# Mutating a minibinder against globin CTT-Y

The target was globin CTT-Y from Chironomus thummi piger.

Target sequence: TPCDDFKIMQEAWNTMKNEEVEILYTVFKAYPDIQAKFPQFVGKDLETIKGTAEFAVHATRIVSFMTEVISLLGNPDNLPAIMSLLSKLGKDHKGRGITVKQFDEFHEAFHNFLHTHSVWNDNVDAAWHCNEKEIRKVINANLE

Starting binder: NNGDGGGDEAFRQRMSFMRWALPRLKRAYRAAKRRRRRNGSEEDEEDERRTLAPIYQMIQMMAEESPEAGARAMAELQAFLAALN

All structures and binding outcomes here were computed predictions, with no experimental measurement behind them.

## 1. Pro54Ile/Gln57Ile

In the binder's second helix, Pro54 rested against target Asp77 and Pro80, and Gln57 against Pro80. The design under evaluation was Pro54Ile/Gln57Ile, and it was predicted to bind more loosely than its parent, the starting binder. It could not be placed reliably on the target. Two branched, greasy side chains may have fitted this partly polar patch poorly.

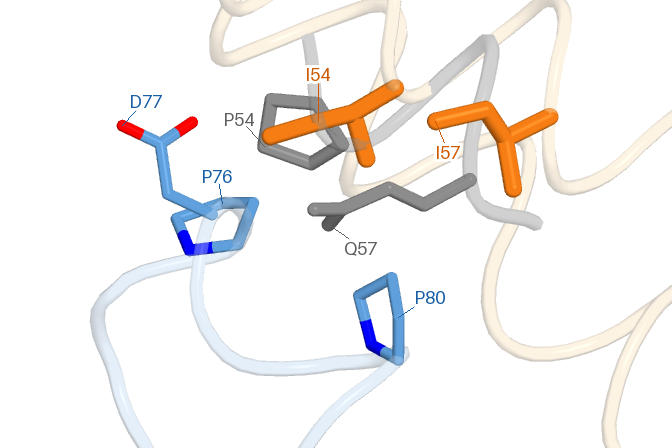
Pro54Ile/Gln57Ile near target Pro76, Asp77 and Pro80, with old side chains gray, new ones orange and target residues blue. The close-ups each come from a single predicted structure, whose polar contacts are dashed; the text goes by what most predictions agree on, which may be fewer bonds.

## 2. Ala10Gln/Phe17Ile

In the binder's first helix, Ala10 touched target Ala141, while Phe17 lay against Met83, Glu134 and Val138. Ala10Gln/Phe17Ile weakened predicted binding and left no dependable pose. Isoleucine may have covered less surface than the aromatic ring, or glutamine may have crowded a spot suited to alanine.

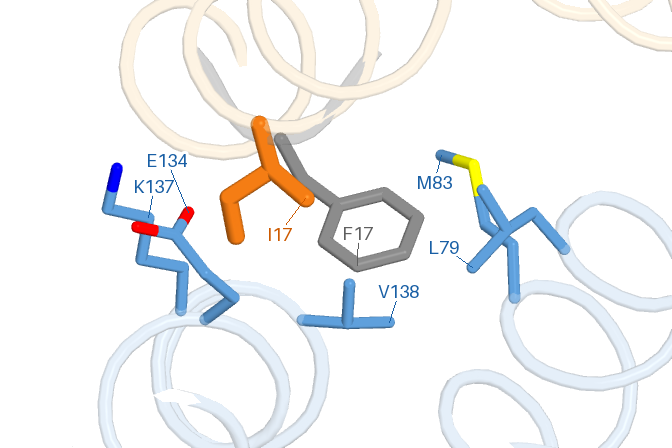
Phe17Ile laid onto the parent's pose, near target Met83, Glu134 and Val138.

## 3. Phe17Ile/Met58Ile

Binder Phe17 met the target around Met83 and Val138, and Met58, in the second helix, covered target Leu79 and Pro80. Given Phe17Ile/Met58Ile, the binder was expected to bind worse than the parent. Its placement was uncertain. Isoleucine branches close to the backbone and may have lacked the reach of either original residue.

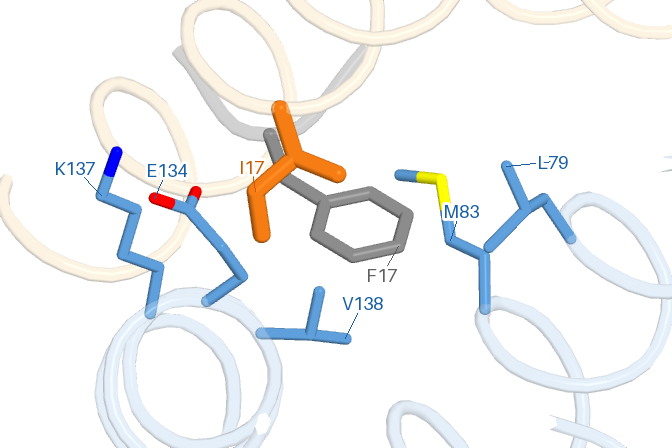
Phe17Ile overlaid on the parent's pose, with target Leu79, Met83 and Val138.

## 4. Trp20His/Arg24Met

Along the binder's first helix, Trp20 contacted target Cys3, Leu79 and Glu134, and Arg24 formed a salt bridge with target Asp4. Benchmarked against the parent, Trp20His/Arg24Met ranked lower for predicted binding. No clear pose emerged. Histidine offers a smaller ring and methionine has no charge to pair with aspartate, so either mutation could have been responsible.

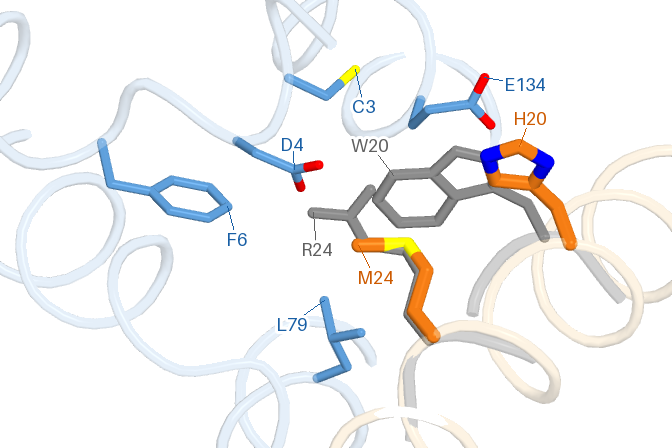
Trp20His/Arg24Met laid onto the parent's pose, near target Cys3, Asp4, Leu79 and Glu134.

## 5. Phe17Trp/Ala28Leu

Binder Phe17 sat among target Met83, Glu134 and Val138, while Ala28, farther along the same helix, touched target Pro76. Evaluating Phe17Trp/Ala28Leu gave a looser predicted binder than the parent, which was still the starting design. Both side chains grew, so crowding was plausible, but there was no trustworthy pose to confirm it.

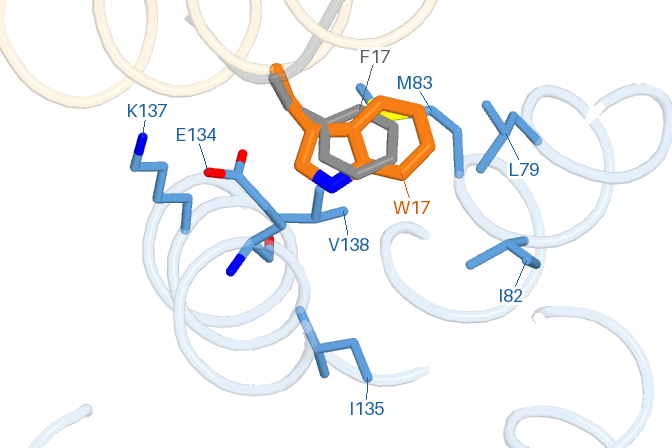
Phe17Trp among target Met83, Glu134, Ile135 and Val138.

## 6. Asp8Ser/Arg14Leu

Asp8, in a binder loop, made no lasting target contact, and Arg14, in the first helix, leaned on target Met83. Asp8Ser/Arg14Leu greatly improved predicted binding, and this design became the parent.

Ser8 also lacked a lasting contact, but Leu14 settled against target Val138 and Ala141, and binder Phe17 additionally reached target Ile135. Binder Gln13 lost its hydrogen bond to the Ala141 backbone, and binder Leu25 lost touch with Leu79. Leucine probably suited this nonpolar patch better than charged arginine, although its effect was not separated from that of Asp8Ser.

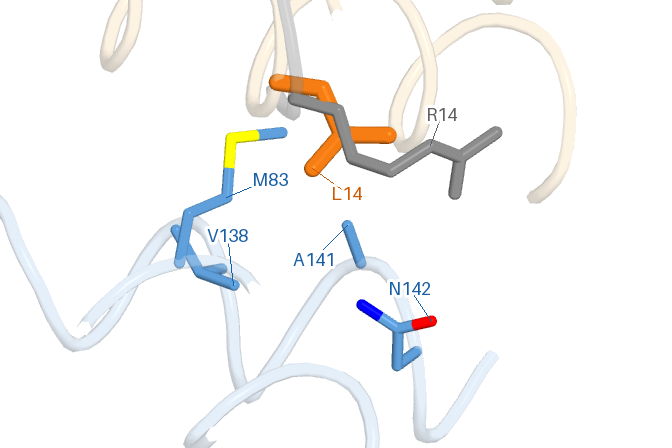
Arg14Leu beside target Met83, Val138, Ala141 and Asn142.

## 7. Ala21Met/Met61Gln

Ala21, in the binder's first helix, faced target Leu79, and Met61, in the second, lay on target Pro80 and Met83. With Ala21Met/Met61Gln, the binder was expected to bind far worse than the new parent. Its position was unresolved. Methionine may have been too large at position 21, or glutamine too polar for the surface beneath position 61.

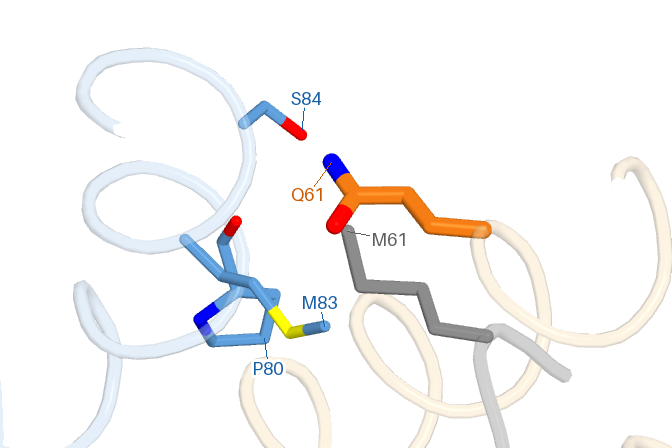
Met61Gln overlaid on the parent's pose, near target Pro80, Met83 and Ser84.

## 8. Glu9Leu/Asp44Ala

Glu9, in the binder's first helix, only grazed target Glu144, and Asp44, in the second, had no consistent target contact. Compared with the parent, Glu9Leu/Asp44Ala ranked higher for predicted binding, and both mutations were carried forward.

Neither new residue held a steady contact, so the contacts did not explain the gain. Removing negative charges might have eased repulsion from acidic target residues, and leucine and alanine both sit comfortably in helices.

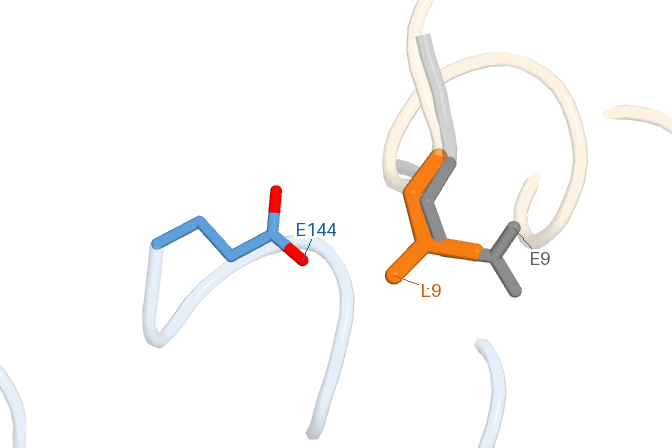
Glu9Leu shown with target Glu144.

## 9. Phe17Val/Ala21Ser

Binder Phe17 now contacted target Met83, Glu134, Ile135 and Val138, and Ala21, one turn away, touched target Leu79. The pair evaluated was Phe17Val/Ala21Ser, and the result was a far looser predicted binder than the parent. No reliable pose was found. Valine probably left the ring's space partly empty, while serine may have set a hydroxyl against a greasy neighbor.

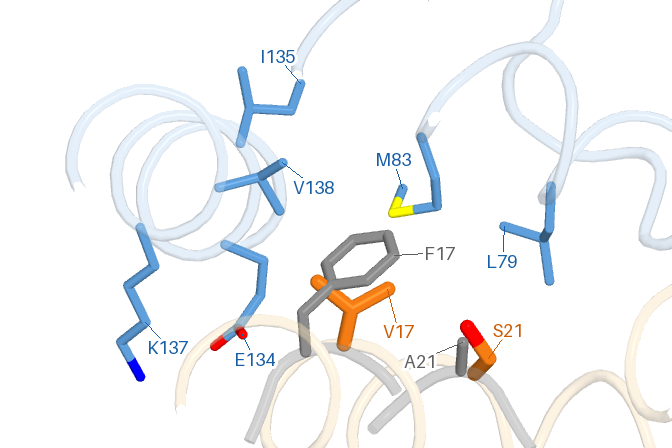
Phe17Val/Ala21Ser near target Leu79, Met83, Ile135 and Val138.

## 10. Gln13Leu/Met61Ser

Gln13, in the binder's first helix, lay along target Lys137, and Met61 covered target Pro80 and Met83. Gln13Leu/Met61Ser sharply weakened predicted binding, leaving the placement in doubt. Serine may have been too short and polar to replace methionine, and leucine may have been a poorer neighbor for the charged lysine.

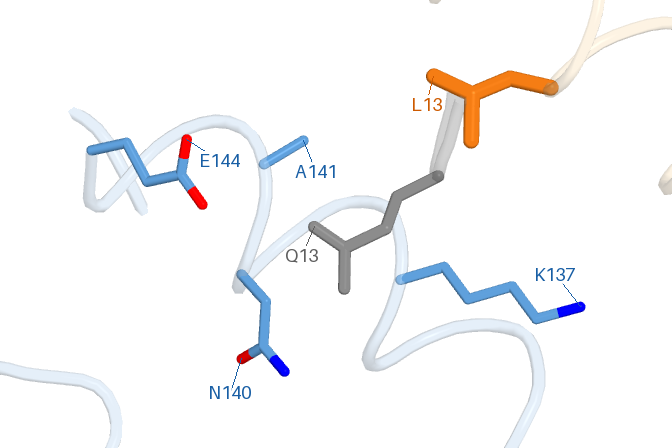
Gln13Leu laid onto the parent's pose, near target Lys137, Asn140 and Ala141.

## 11. Ala10Ile/Trp20Arg

Binder Ala10 touched target Ala141, and Trp20 spanned target Cys3, Leu79 and Glu134. Given Ala10Ile/Trp20Arg, the binder was expected to bind far worse than the parent. It had no convincing pose. Arginine could in principle pair with Glu134, but probably could not replace tryptophan's broad nonpolar face. Isoleucine may also have crowded position 10.

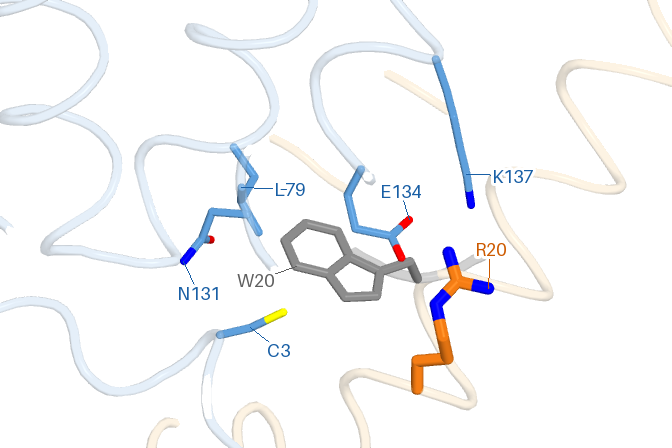
Trp20Arg overlaid on the parent's pose, with target Cys3, Leu79 and Glu134.

## 12. Leu25Ile/Pro54Ala

Leu25, in the binder's first helix, met target Pro76, while Pro54 rested on target Asp77 and Pro80. Benchmarked against the parent, Leu25Ile/Pro54Ala ranked far lower for predicted binding.

The binder adopted a different pose, with both Ile25 and Ala54 against target Val57. These modest changes in shape may have disturbed how the two helices together fitted the original site.

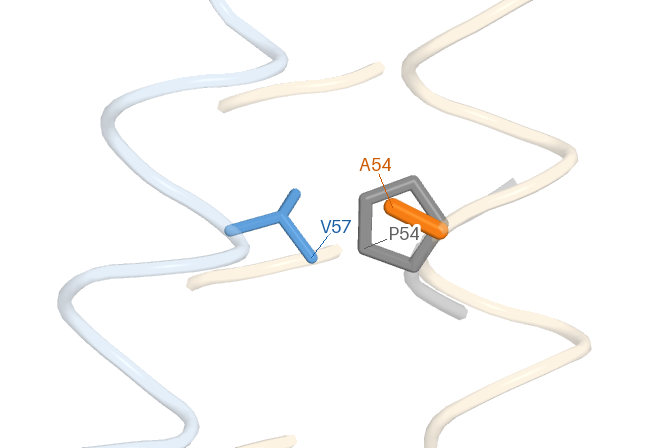
Pro54Ala near target Val57, with the parent laid onto the new pose.

## 13. Gln13Asn/Ala28Leu

Binder Gln13 contacted target Lys137, whereas Ala28 only brushed target Pro76 and Asp77. Evaluation of Gln13Asn/Ala28Leu gave a much looser predicted binder than the parent. Its contacts could not be established. The shorter asparagine may have fallen short of Lys137, and this second loss involving Ala28Leu hinted at limited room around position 28.

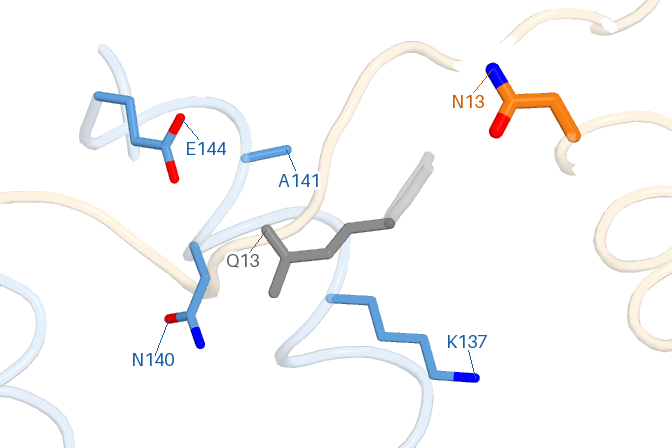
Gln13Asn laid onto the parent's pose, beside target Lys137, Asn140 and Ala141.

## 14. Ala10Ser/Ala28Tyr

Toward opposite ends of the binder's first helix, Ala10 touched target Ala141 and Ala28 skimmed target Pro76 and Asp77. Ala10Ser/Ala28Tyr greatly weakened predicted binding, and no pose could be trusted. The bulk of tyrosine was a plausible cause, as was serine's polarity or its weaker preference for helices.

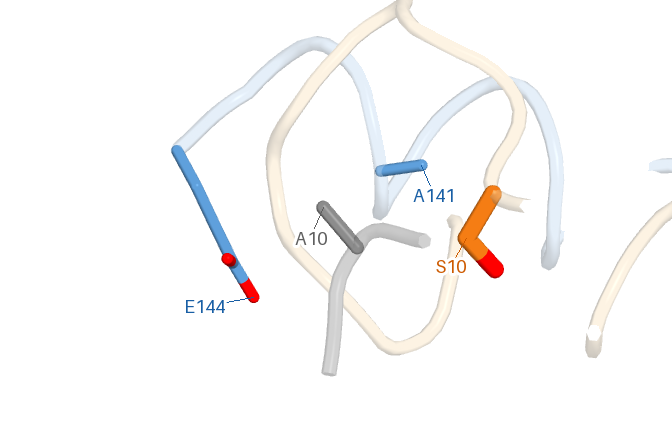
Ala10Ser overlaid on the parent's pose, near target Ala141 and Glu144.

## 15. Phe17Val/Pro54Asn

Binder Phe17 occupied the patch formed by target Met83, Glu134, Ile135 and Val138, and Pro54 lay against target Asp77 and Pro80. With Phe17Val/Pro54Asn, the binder was expected to bind far worse than the parent. Its placement was unclear. Loss of the aromatic ring was again a likely cause, though asparagine may also have suited Pro80 poorly.

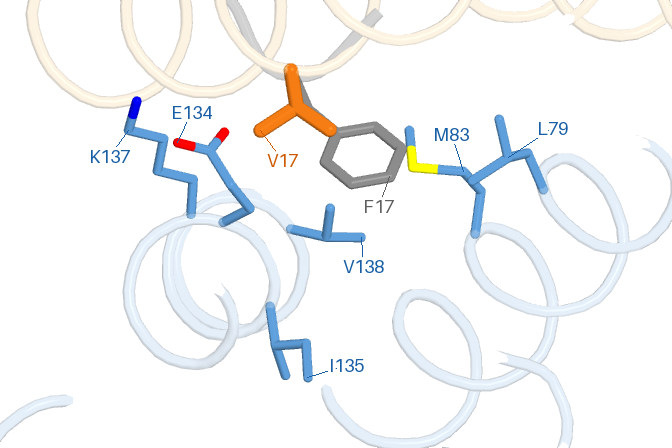
Phe17Val among target Met83, Glu134, Ile135 and Val138.

## 16. Trp20Ala/Leu25Trp

Binder Trp20 covered target Cys3, Leu79 and Glu134, and Leu25 touched target Pro76. Set against the parent, Trp20Ala/Leu25Trp ranked far lower for predicted binding. It found no well-defined position. Alanine probably left a gap at position 20, while the new tryptophan may have been too bulky beside Pro76.

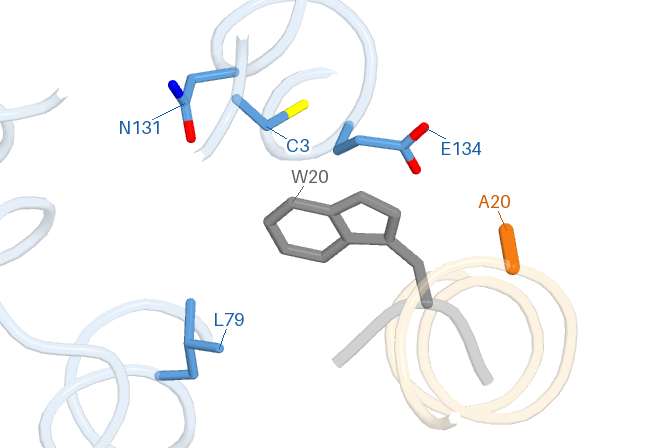
Trp20Ala laid onto the parent's pose, near target Cys3, Leu79, Asn131 and Glu134.

## 17. Ala10Leu/Arg24Pro

Binder Ala10 sat against target Ala141, and Arg24 paired with target Asp4. The design evaluated was Ala10Leu/Arg24Pro, which was predicted to bind far more loosely than the parent. No dependable pose resulted. Proline cannot form the salt bridge and may have distorted the helix, since it lacks a backbone amide hydrogen. Leucine may have added crowding at position 10.

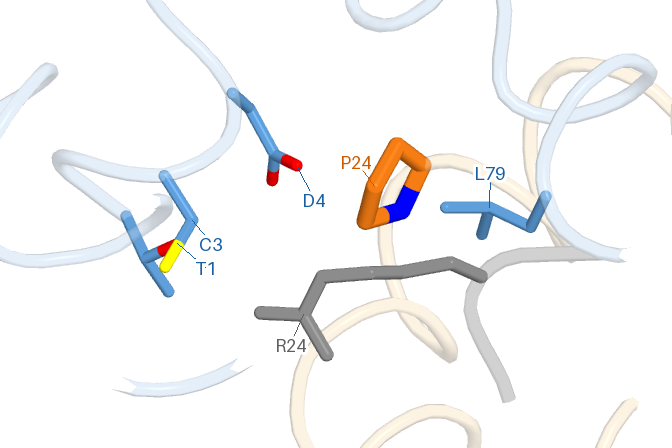
Arg24Pro overlaid on the parent's pose, with target Cys3, Asp4 and Leu79.

## 18. Pro23Ser/Pro54Ala

Pro23, in the binder's first helix, had no stable target contact, while Pro54, in the second, touched target Asp77 and Pro80. Pro23Ser/Pro54Ala improved predicted binding, and this design became the parent.

Ala54 kept the same partners. Binder Arg24 gained a hydrogen bond to target Asn131, binder Thr51 gained one to Asp77, and binder Ala28 settled onto Pro76. Removing the prolines may have let the helices seat more closely. Pro54Ala had also appeared in design 12, which cast suspicion on Leu25Ile there, though none of these mutations was tried alone.

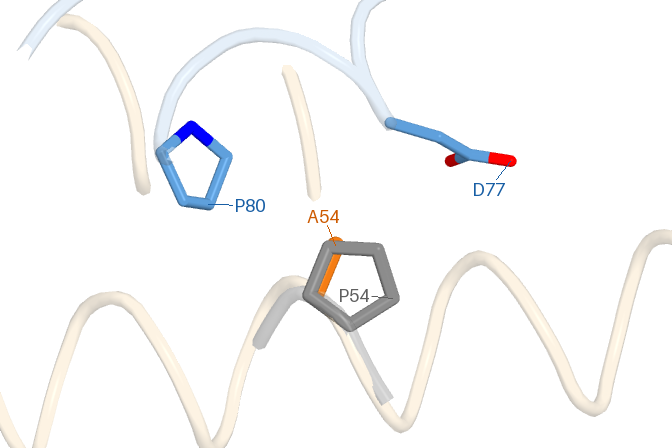
Pro54Ala beside target Asp77 and Pro80.

## 19. Leu14Gln/Phe17Tyr

Binder Leu14 lay on target Val138 and Ala141, and Phe17 on target Met83, Glu134, Ile135 and Val138. Given Leu14Gln/Phe17Tyr, the binder was expected to bind worse, so the parent was retained.

Gln14 touched Met83 and Ala141 but no longer Val138. Tyr17 kept the ring's contacts and added a hydrogen bond to the backbone of target Leu79. That bond may not have repaid the cost of moving polar groups from water onto a largely nonpolar surface.

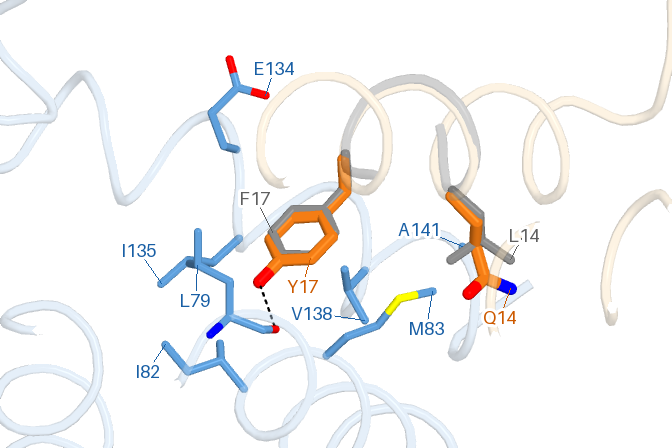
Leu14Gln/Phe17Tyr near target Leu79, Met83, Val138 and Ala141.

## The final design and what the target wanted

Design 18 was the best overall, carrying Asp8Ser/Glu9Leu/Arg14Leu/Pro23Ser/Asp44Ala/Pro54Ala. It was predicted to bind far better than the starting binder, through a confidently modelled interface.

Final sequence: NNGDGGGSLAFRQLMSFMRWALSRLKRAYRAAKRRRRRNGSEEAEEDERRTLAAIYQMIQMMAEESPEAGARAMAELQAFLAALN

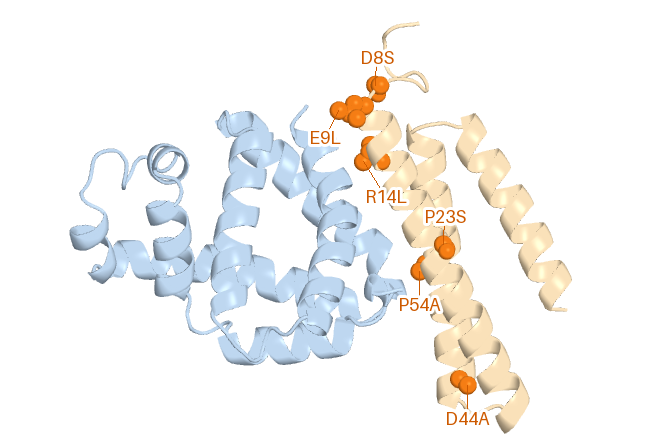
The final complex, with the target pale blue, the binder pale orange and side chains changed from the start as orange spheres.

The predictions favored a nonpolar core on the binder's first helix. Leu14 covered target Val138 and Ala141, Phe17 lay among target Met83, Glu134, Ile135 and Val138, and Trp20 spanned target Cys3, Leu79 and Glu134. Binder Met18 and Leu25, with Gln57, Met58 and Met61 from the second helix, extended the packing across target Pro76, Leu79, Pro80 and Met83. Small alanines suited binder positions 10, 21, 28 and 54.

Around that core, the favored design offered polar partners. Binder Arg24 and Arg27 formed salt bridges with target Asp4, binder Arg50 and Thr51 engaged target Asp77, and binder Gln13 and Ser16 met target Lys137.

Because mutations came in pairs, the preference at any single position remained an inference. Within that limit, the predictions favored helices freed of the prolines at 23 and 54, and fewer acidic residues outside the contact surface. They disfavored replacing Phe17, Trp20 or Arg24, enlarging the alanines at 10, 21 and 28, and putting polar side chains at positions 14 and 61.